# Binder variants against ribosomal protein bL17

The target is bL17, a protein of the large ribosomal subunit, here from Chloroflexota. The binder is a nanobody of 117 residues, and residues are numbered sequentially along each chain shown.

Target sequence: MRHRVAGKKLNRSSGHRRALFRNLVSAVIYHERIETTEAKARAVRRHVEKLITLAKRGLAAEKEDPARGVHARRLAAARLNRWVTEPDGTRVDLVRKLFDEIAPRYMDRPGGYTRIIKLGPRKGDAAPMAILELVEE

Starting binder: QVQLQESGGGLVQPGGSLRLSCAASGSIASAFLVGWYRQAPGKQRELVAAITGSGNIYYADSVKGRFTISRDNAKNTVYLQMNSLKPEDTAVYYCTALGYGTPKDYWGQGTQVTVSS

The site is built largely from target strands, with R33, I34 and E35 on one and I131 on another, and H31 at the end of a neighboring helix. It mixes charged groups with nonpolar patches. In the starting model, binder F32 (CDR1) covered R33, I34, E35 and I131. T52, S54, N56 and Y58 (CDR2) all hydrogen-bonded to E35. In CDR3, G99 and G101 made backbone hydrogen bonds to R33 and H31, and D105 formed a salt bridge with R33. All structures and outcomes here were computed rather than measured, so experiments might disagree.

## 1. F32S/L33V

What was modeled in this case was F32S/L33V, and it appeared to impair binding to the target. The starting binder remained the best design so far. F32 had lain across R33, I34, E35 and I131, while L33 only grazed I131. The variant could not be placed reliably, so its own contacts are unknown. Serine is small and polar, and probably covered the nonpolar I34 and I131 poorly, though the two swaps were not separated.

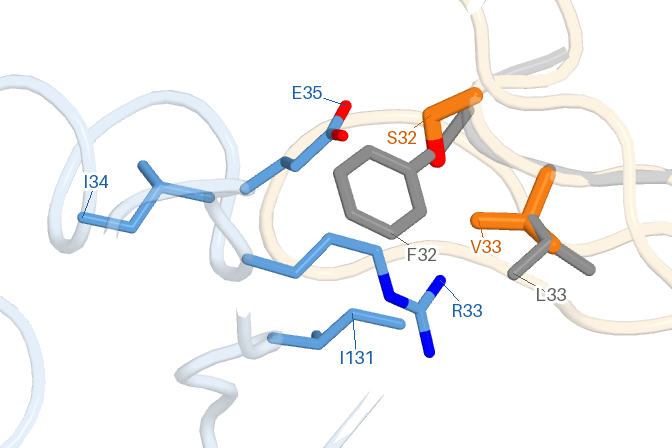
F32S/L33V laid onto the earlier design's pose, with the old side chains gray, the new ones orange and target residues R33, I34, E35 and I131 blue. Each close-up shows one of several predicted models, with close polar atoms joined by dashes; only those that persist from model to model count as bonds in the text.

## 2. G101I/T102R

What G101I/T102R produced, where the target is concerned, was weaker predicted binding, and the starting binder was kept. G101 had paired backbone to backbone with H31, and T102 had made only slight contact with E32, E101 and R105. Neither new residue had a dependable position in the model. Isoleucine puts a bulky side chain where glycine had none, which may have disturbed the pairing with H31. The contribution of T102R cannot be told apart.

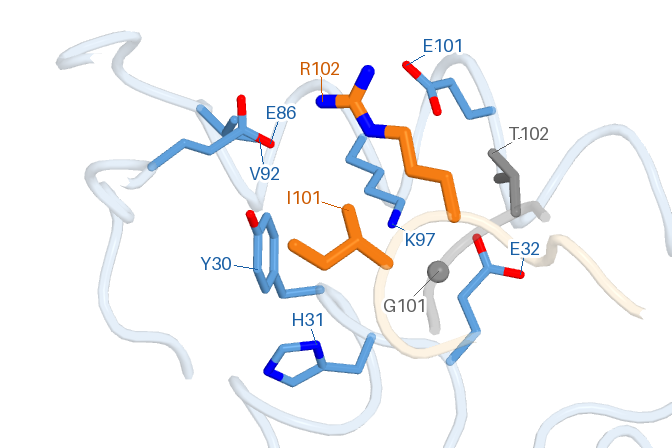
G101I/T102R, with target residues Y30, H31, E32, E86, V92, K97 and E101.

## 3. T52P

Change: T52P. Predicted effect on the binder's hold on the target: much looser. The starting binder therefore stayed in place. T52, in CDR2, had hydrogen-bonded to E35 and packed against it. No trustworthy pose emerged for the variant. Proline's side chain cannot hydrogen-bond, so a likely reason is that E35 lost a polar partner.

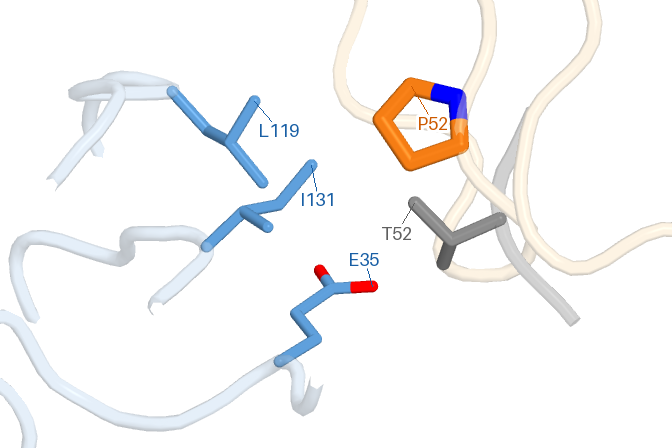
T52P, with target residues E35, L119 and I131.

## 4. Y58K

Variant Y58K -> predicted affinity loss, and a large one; the best design so far did not change. Y58 had combined a hydrogen bond to E35 with packing on E35, L119 and M129. The model gave lysine no settled position. Lysine could in principle attract E35 by charge, but it lacks the aromatic ring that covered L119 and M129, and this may be what cost the variant.

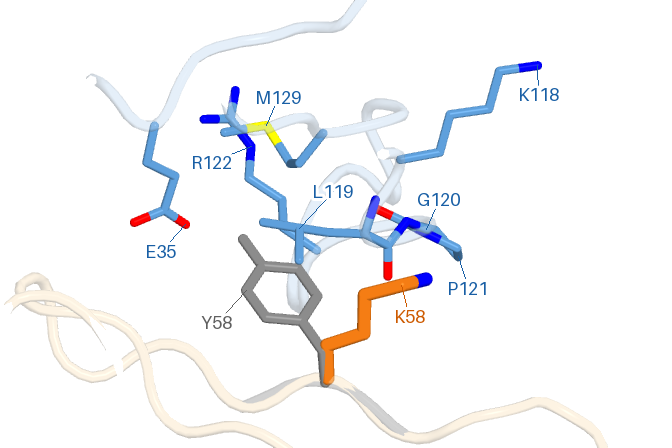
Y58K laid onto the earlier design's pose, with target residues E35, K118, L119, G120, P121, R122 and M129.

## 5. L98E/G99Y

Annotation for L98E/G99Y: strongly affinity-reducing, as predicted. The starting binder was retained. L98 had only brushed R33, while G99 had given R33 a backbone hydrogen bond. The variant's placement was too uncertain to read. An acid near R33 might have been expected to help, so the old contacts do not explain the result. The large tyrosine in place of glycine is one possible cause, but the swaps were made together.

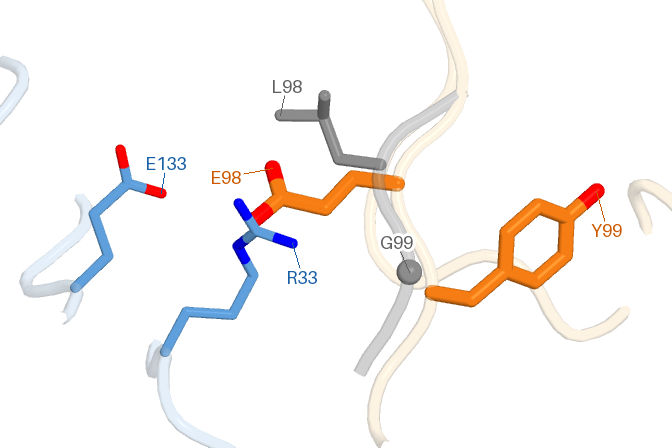
L98E/G99Y laid onto the earlier design's pose, with target residues R33 and E133.

## 6. F32L

Our calculations indicated that F32L strongly disfavored complex formation with the target, so the starting binder stayed the best design so far. This swap was made alone, at the residue that packed on R33, I34, E35 and I131. Leucine could not be positioned with confidence. It is smaller than phenylalanine and has no ring, but it is still nonpolar, and the contacts do not account for so large a drop.

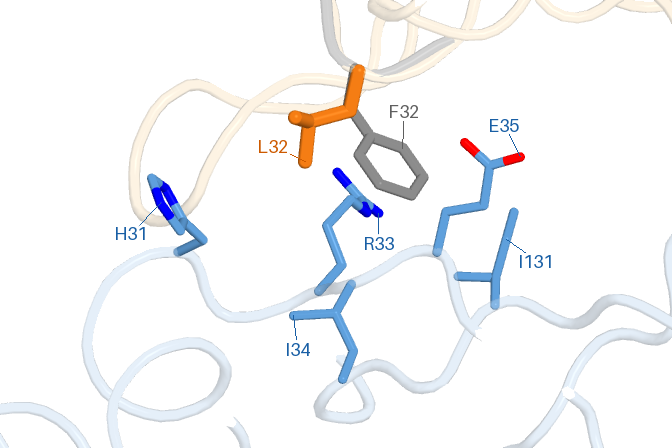
F32L laid onto the earlier design's pose, with target residues H31, R33, I34, E35 and I131.

## 7. F32W/L98A

What was modeled here was F32W/L98A, and it appeared to impair binding to the target severely. The starting binder was kept again. F32 had its broad packing over R33, I34, E35 and I131, and L98 its light touch on R33. The model offered no reliable view of either replacement. Tryptophan is larger than phenylalanine and may have fitted poorly, but the shortening of L98 to alanine came with it, so the blame cannot be divided.

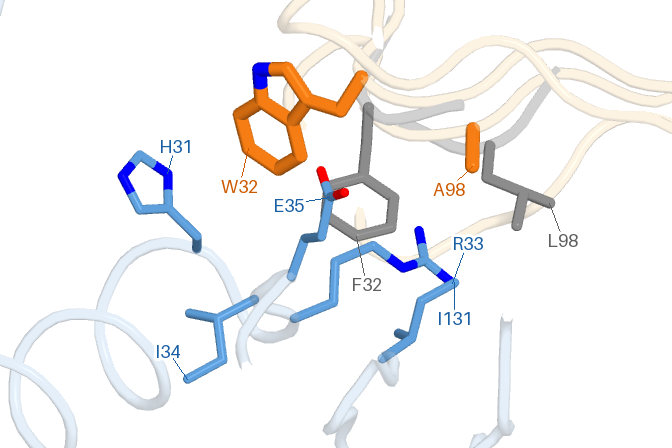
F32W/L98A laid onto the earlier design's pose, with target residues H31, R33, I34, E35 and I131.

## 8. G53S/G99P

What G53S/G99P produced, where the target is concerned, was much tighter predicted binding, and this variant became the best design so far. Position 53, in CDR2, had no steady contact with the target before or after. At position 99, proline kept the backbone hydrogen bond to R33. Nearby, T102 and P103 gained backbone hydrogen bonds to R33, and P103 now packed on R105. Proline is more rigid than glycine and may have steadied CDR3, but neither swap was tested alone.

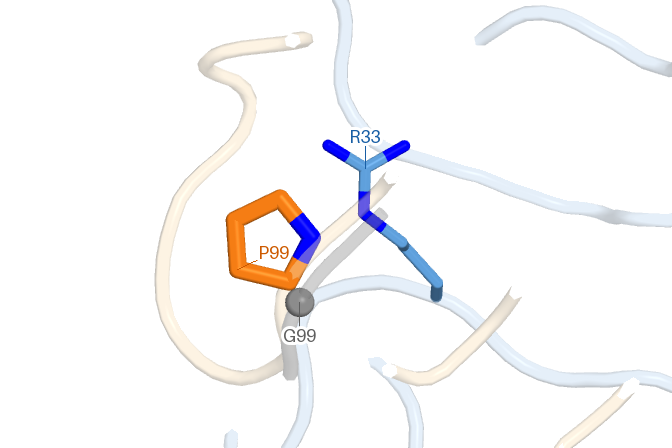
G99P, with target residue R33.

## 9. L33E/Y100F

Change: L33E/Y100F. Predicted effect on the binder's hold on the target: much looser. The G53S/G99P design stayed the best so far. L33 had lightly touched I131, and Y100 had packed on H31. Neither replacement could be located with confidence. Glutamate brings a negative charge beside nonpolar I131, a plausible source of trouble, whereas Y100F keeps the ring and removes only a hydroxyl. The separate effects remain unknown.

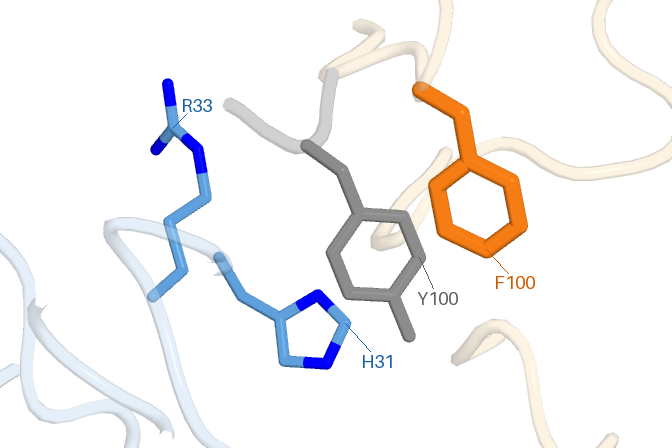
Y100F laid onto the earlier design's pose, with target residues H31 and R33.

## 10. Y100F/K104R

Variant Y100F/K104R -> predicted affinity loss, again large, with the G53S/G99P design carried forward unchanged. Y100 had packed on H31, and K104 had made a backbone hydrogen bond to R33. The variant yielded no dependable pose. Both swaps are conservative: one keeps an aromatic ring, the other a positive charge. The contacts therefore do not explain the size of the loss.

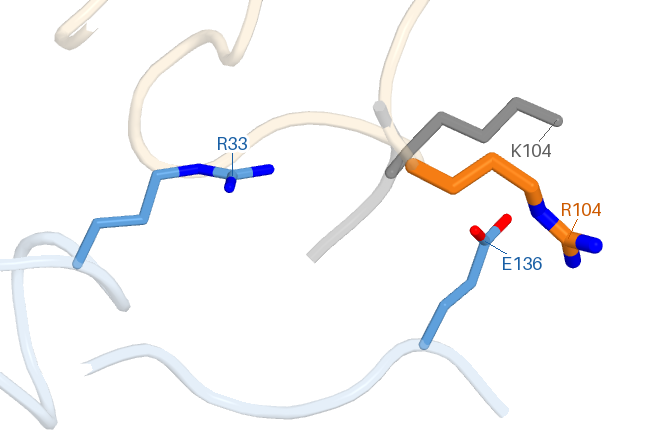
K104R laid onto the earlier design's pose, with target residues R33 and E136.

## 11. F32L

Annotation for F32L, now on the G53S/G99P background: affinity-enhancing, as predicted. It became the best design so far. Leucine packed on R33, I34 and I131, giving up the phenylalanine's contact with E35. L33 now packed on I131, and Y58 reached G120 and P121. The smaller side chain may have let its neighbors settle closer. The same swap had failed on the starting binder, so its value seems to depend on the rest of the design.

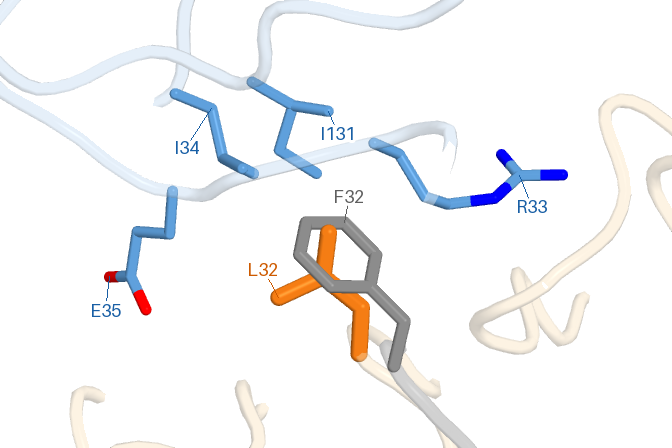
F32L, with target residues R33, I34, E35 and I131.

## 12. L98K

Our calculations indicated that L98K favored complex formation with the target, and the variant became the best design so far. L98 had packed on R33. Lysine kept that packing and added a salt bridge with E133, although its positive charge also sat near R33 and R115. The attraction to E133 probably outweighed that repulsion.

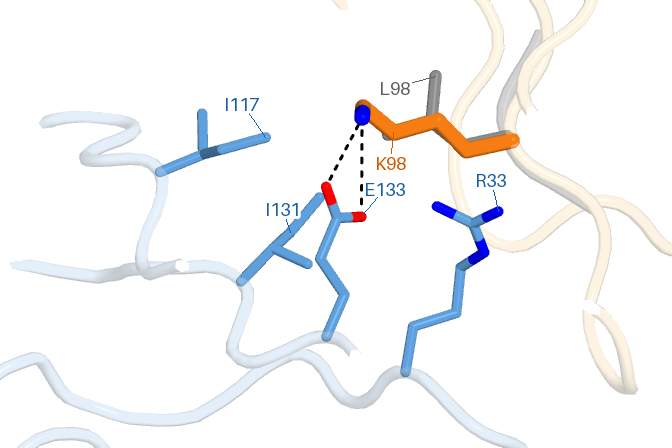
L98K, with target residues R33, I117, I131 and E133.

## 13. P103K

What was modeled next was P103K, and it appeared to impair binding to the target severely, so the L98K design was kept. P103 had made a backbone hydrogen bond to R33 and packed on R105, L134, V135 and E136. Lysine retained only the packing on R105, whose charge matches its own. K104 also lost its backbone hydrogen bond to R33 and its packing on E136, while L47 gained a contact with L119. Repulsion from R105 may have helped to loosen this part of CDR3.

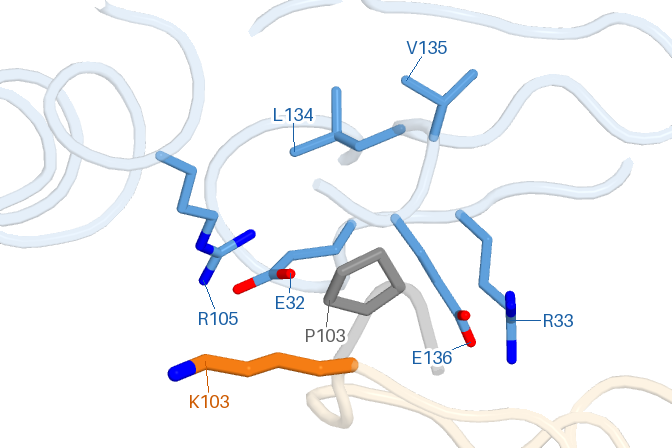
P103K, with target residues E32, R33, R105, L134, V135 and E136.

## 14. L32R/T52I

What L32R/T52I produced, where the target is concerned, was much weaker predicted binding. The L98K design remained the best so far. L32 had packed on R33, I34 and I131, and T52 had hydrogen-bonded to E35. The model could not place either new residue reliably. Arginine brings a positive charge close to R33, and isoleucine's side chain cannot hydrogen-bond to E35. Either could have contributed, and the variant does not say which mattered more.

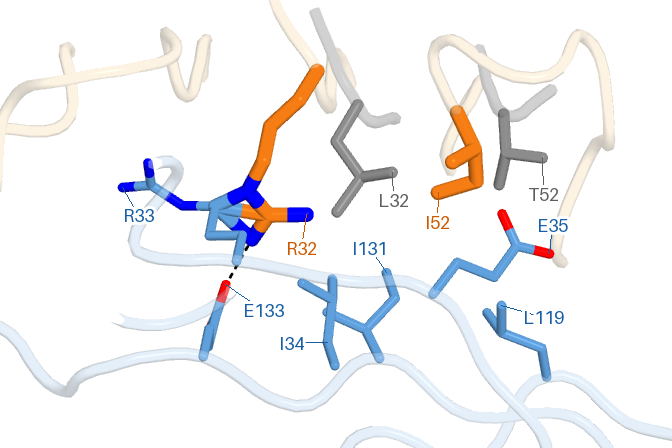
L32R/T52I, with target residues R33, I34, E35, L119, I131 and E133.

## 15. L32W/G101M

Change: L32W/G101M. Predicted effect on the binder's hold on the target: much looser, leaving the L98K design in place. Here the binder settled elsewhere on the target. W32 packed on E62, G69, V70 and R73 instead of R33, I34 and I131, and M101 packed on R82 instead of pairing with H31. Two bulkier side chains may no longer have fitted the original site, though their effects cannot be separated.

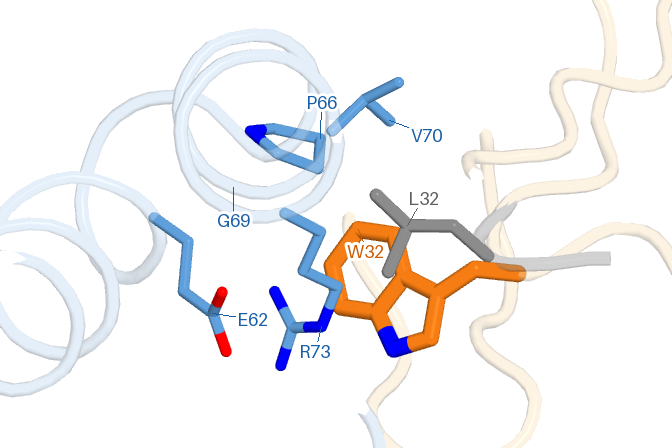
L32W, with the old binder laid onto the new pose and target residues E62, P66, G69, V70 and R73.

## The final design

The best design overall was the L98K variant, which carries F32L, G53S, L98K and G99P. It was predicted to bind far better than the starting binder.

Final binder: QVQLQESGGGLVQPGGSLRLSCAASGSIASALLVGWYRQAPGKQRELVAAITSSGNIYYADSVKGRFTISRDNAKNTVYLQMNSLKPEDTAVYYCTAKPYGTPKDYWGQGTQVTVSS

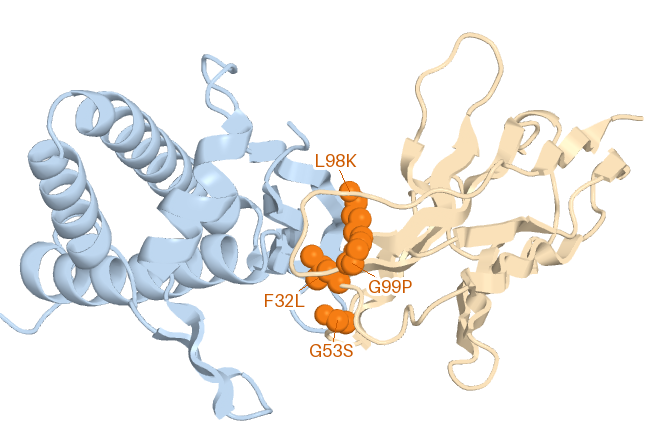
The whole final complex, with the target pale blue, the binder pale orange and the side chains that differ from the start shown as orange spheres.

## What this target wants from a binder

The predictions favor a binder that satisfies E35, covers the nonpolar patch around I34 and I131, and lines CDR3 along R33.

For E35, CDR2 needs polar side chains. T52 and Y58 each looked important: T52P and Y58K failed as single swaps. S54 and N56 also bonded to E35 but were never varied. Position 58 favors an aromatic ring that also covers L119 and M129.

Position 32 calls for a nonpolar side chain of moderate size. Leucine helped only once G53S/G99P was present, while serine, arginine and tryptophan all failed in company with other swaps. Position 33 suits leucine against I131; valine and glutamate fared badly, also in combinations.

In CDR3, lysine at 98 suits E133, and proline at 99 is favored, with the doubt that it arrived alongside G53S. Proline at 103 should stay, since lysine alone there was costly. G101 is best left small, and Y100 and K104 are best left alone, though the evidence for all three comes from paired swaps. D105, never varied, supplies a salt bridge to R33.

What to avoid is extra positive charge beside R105, bulk at 101, and the loss of E35's polar partners.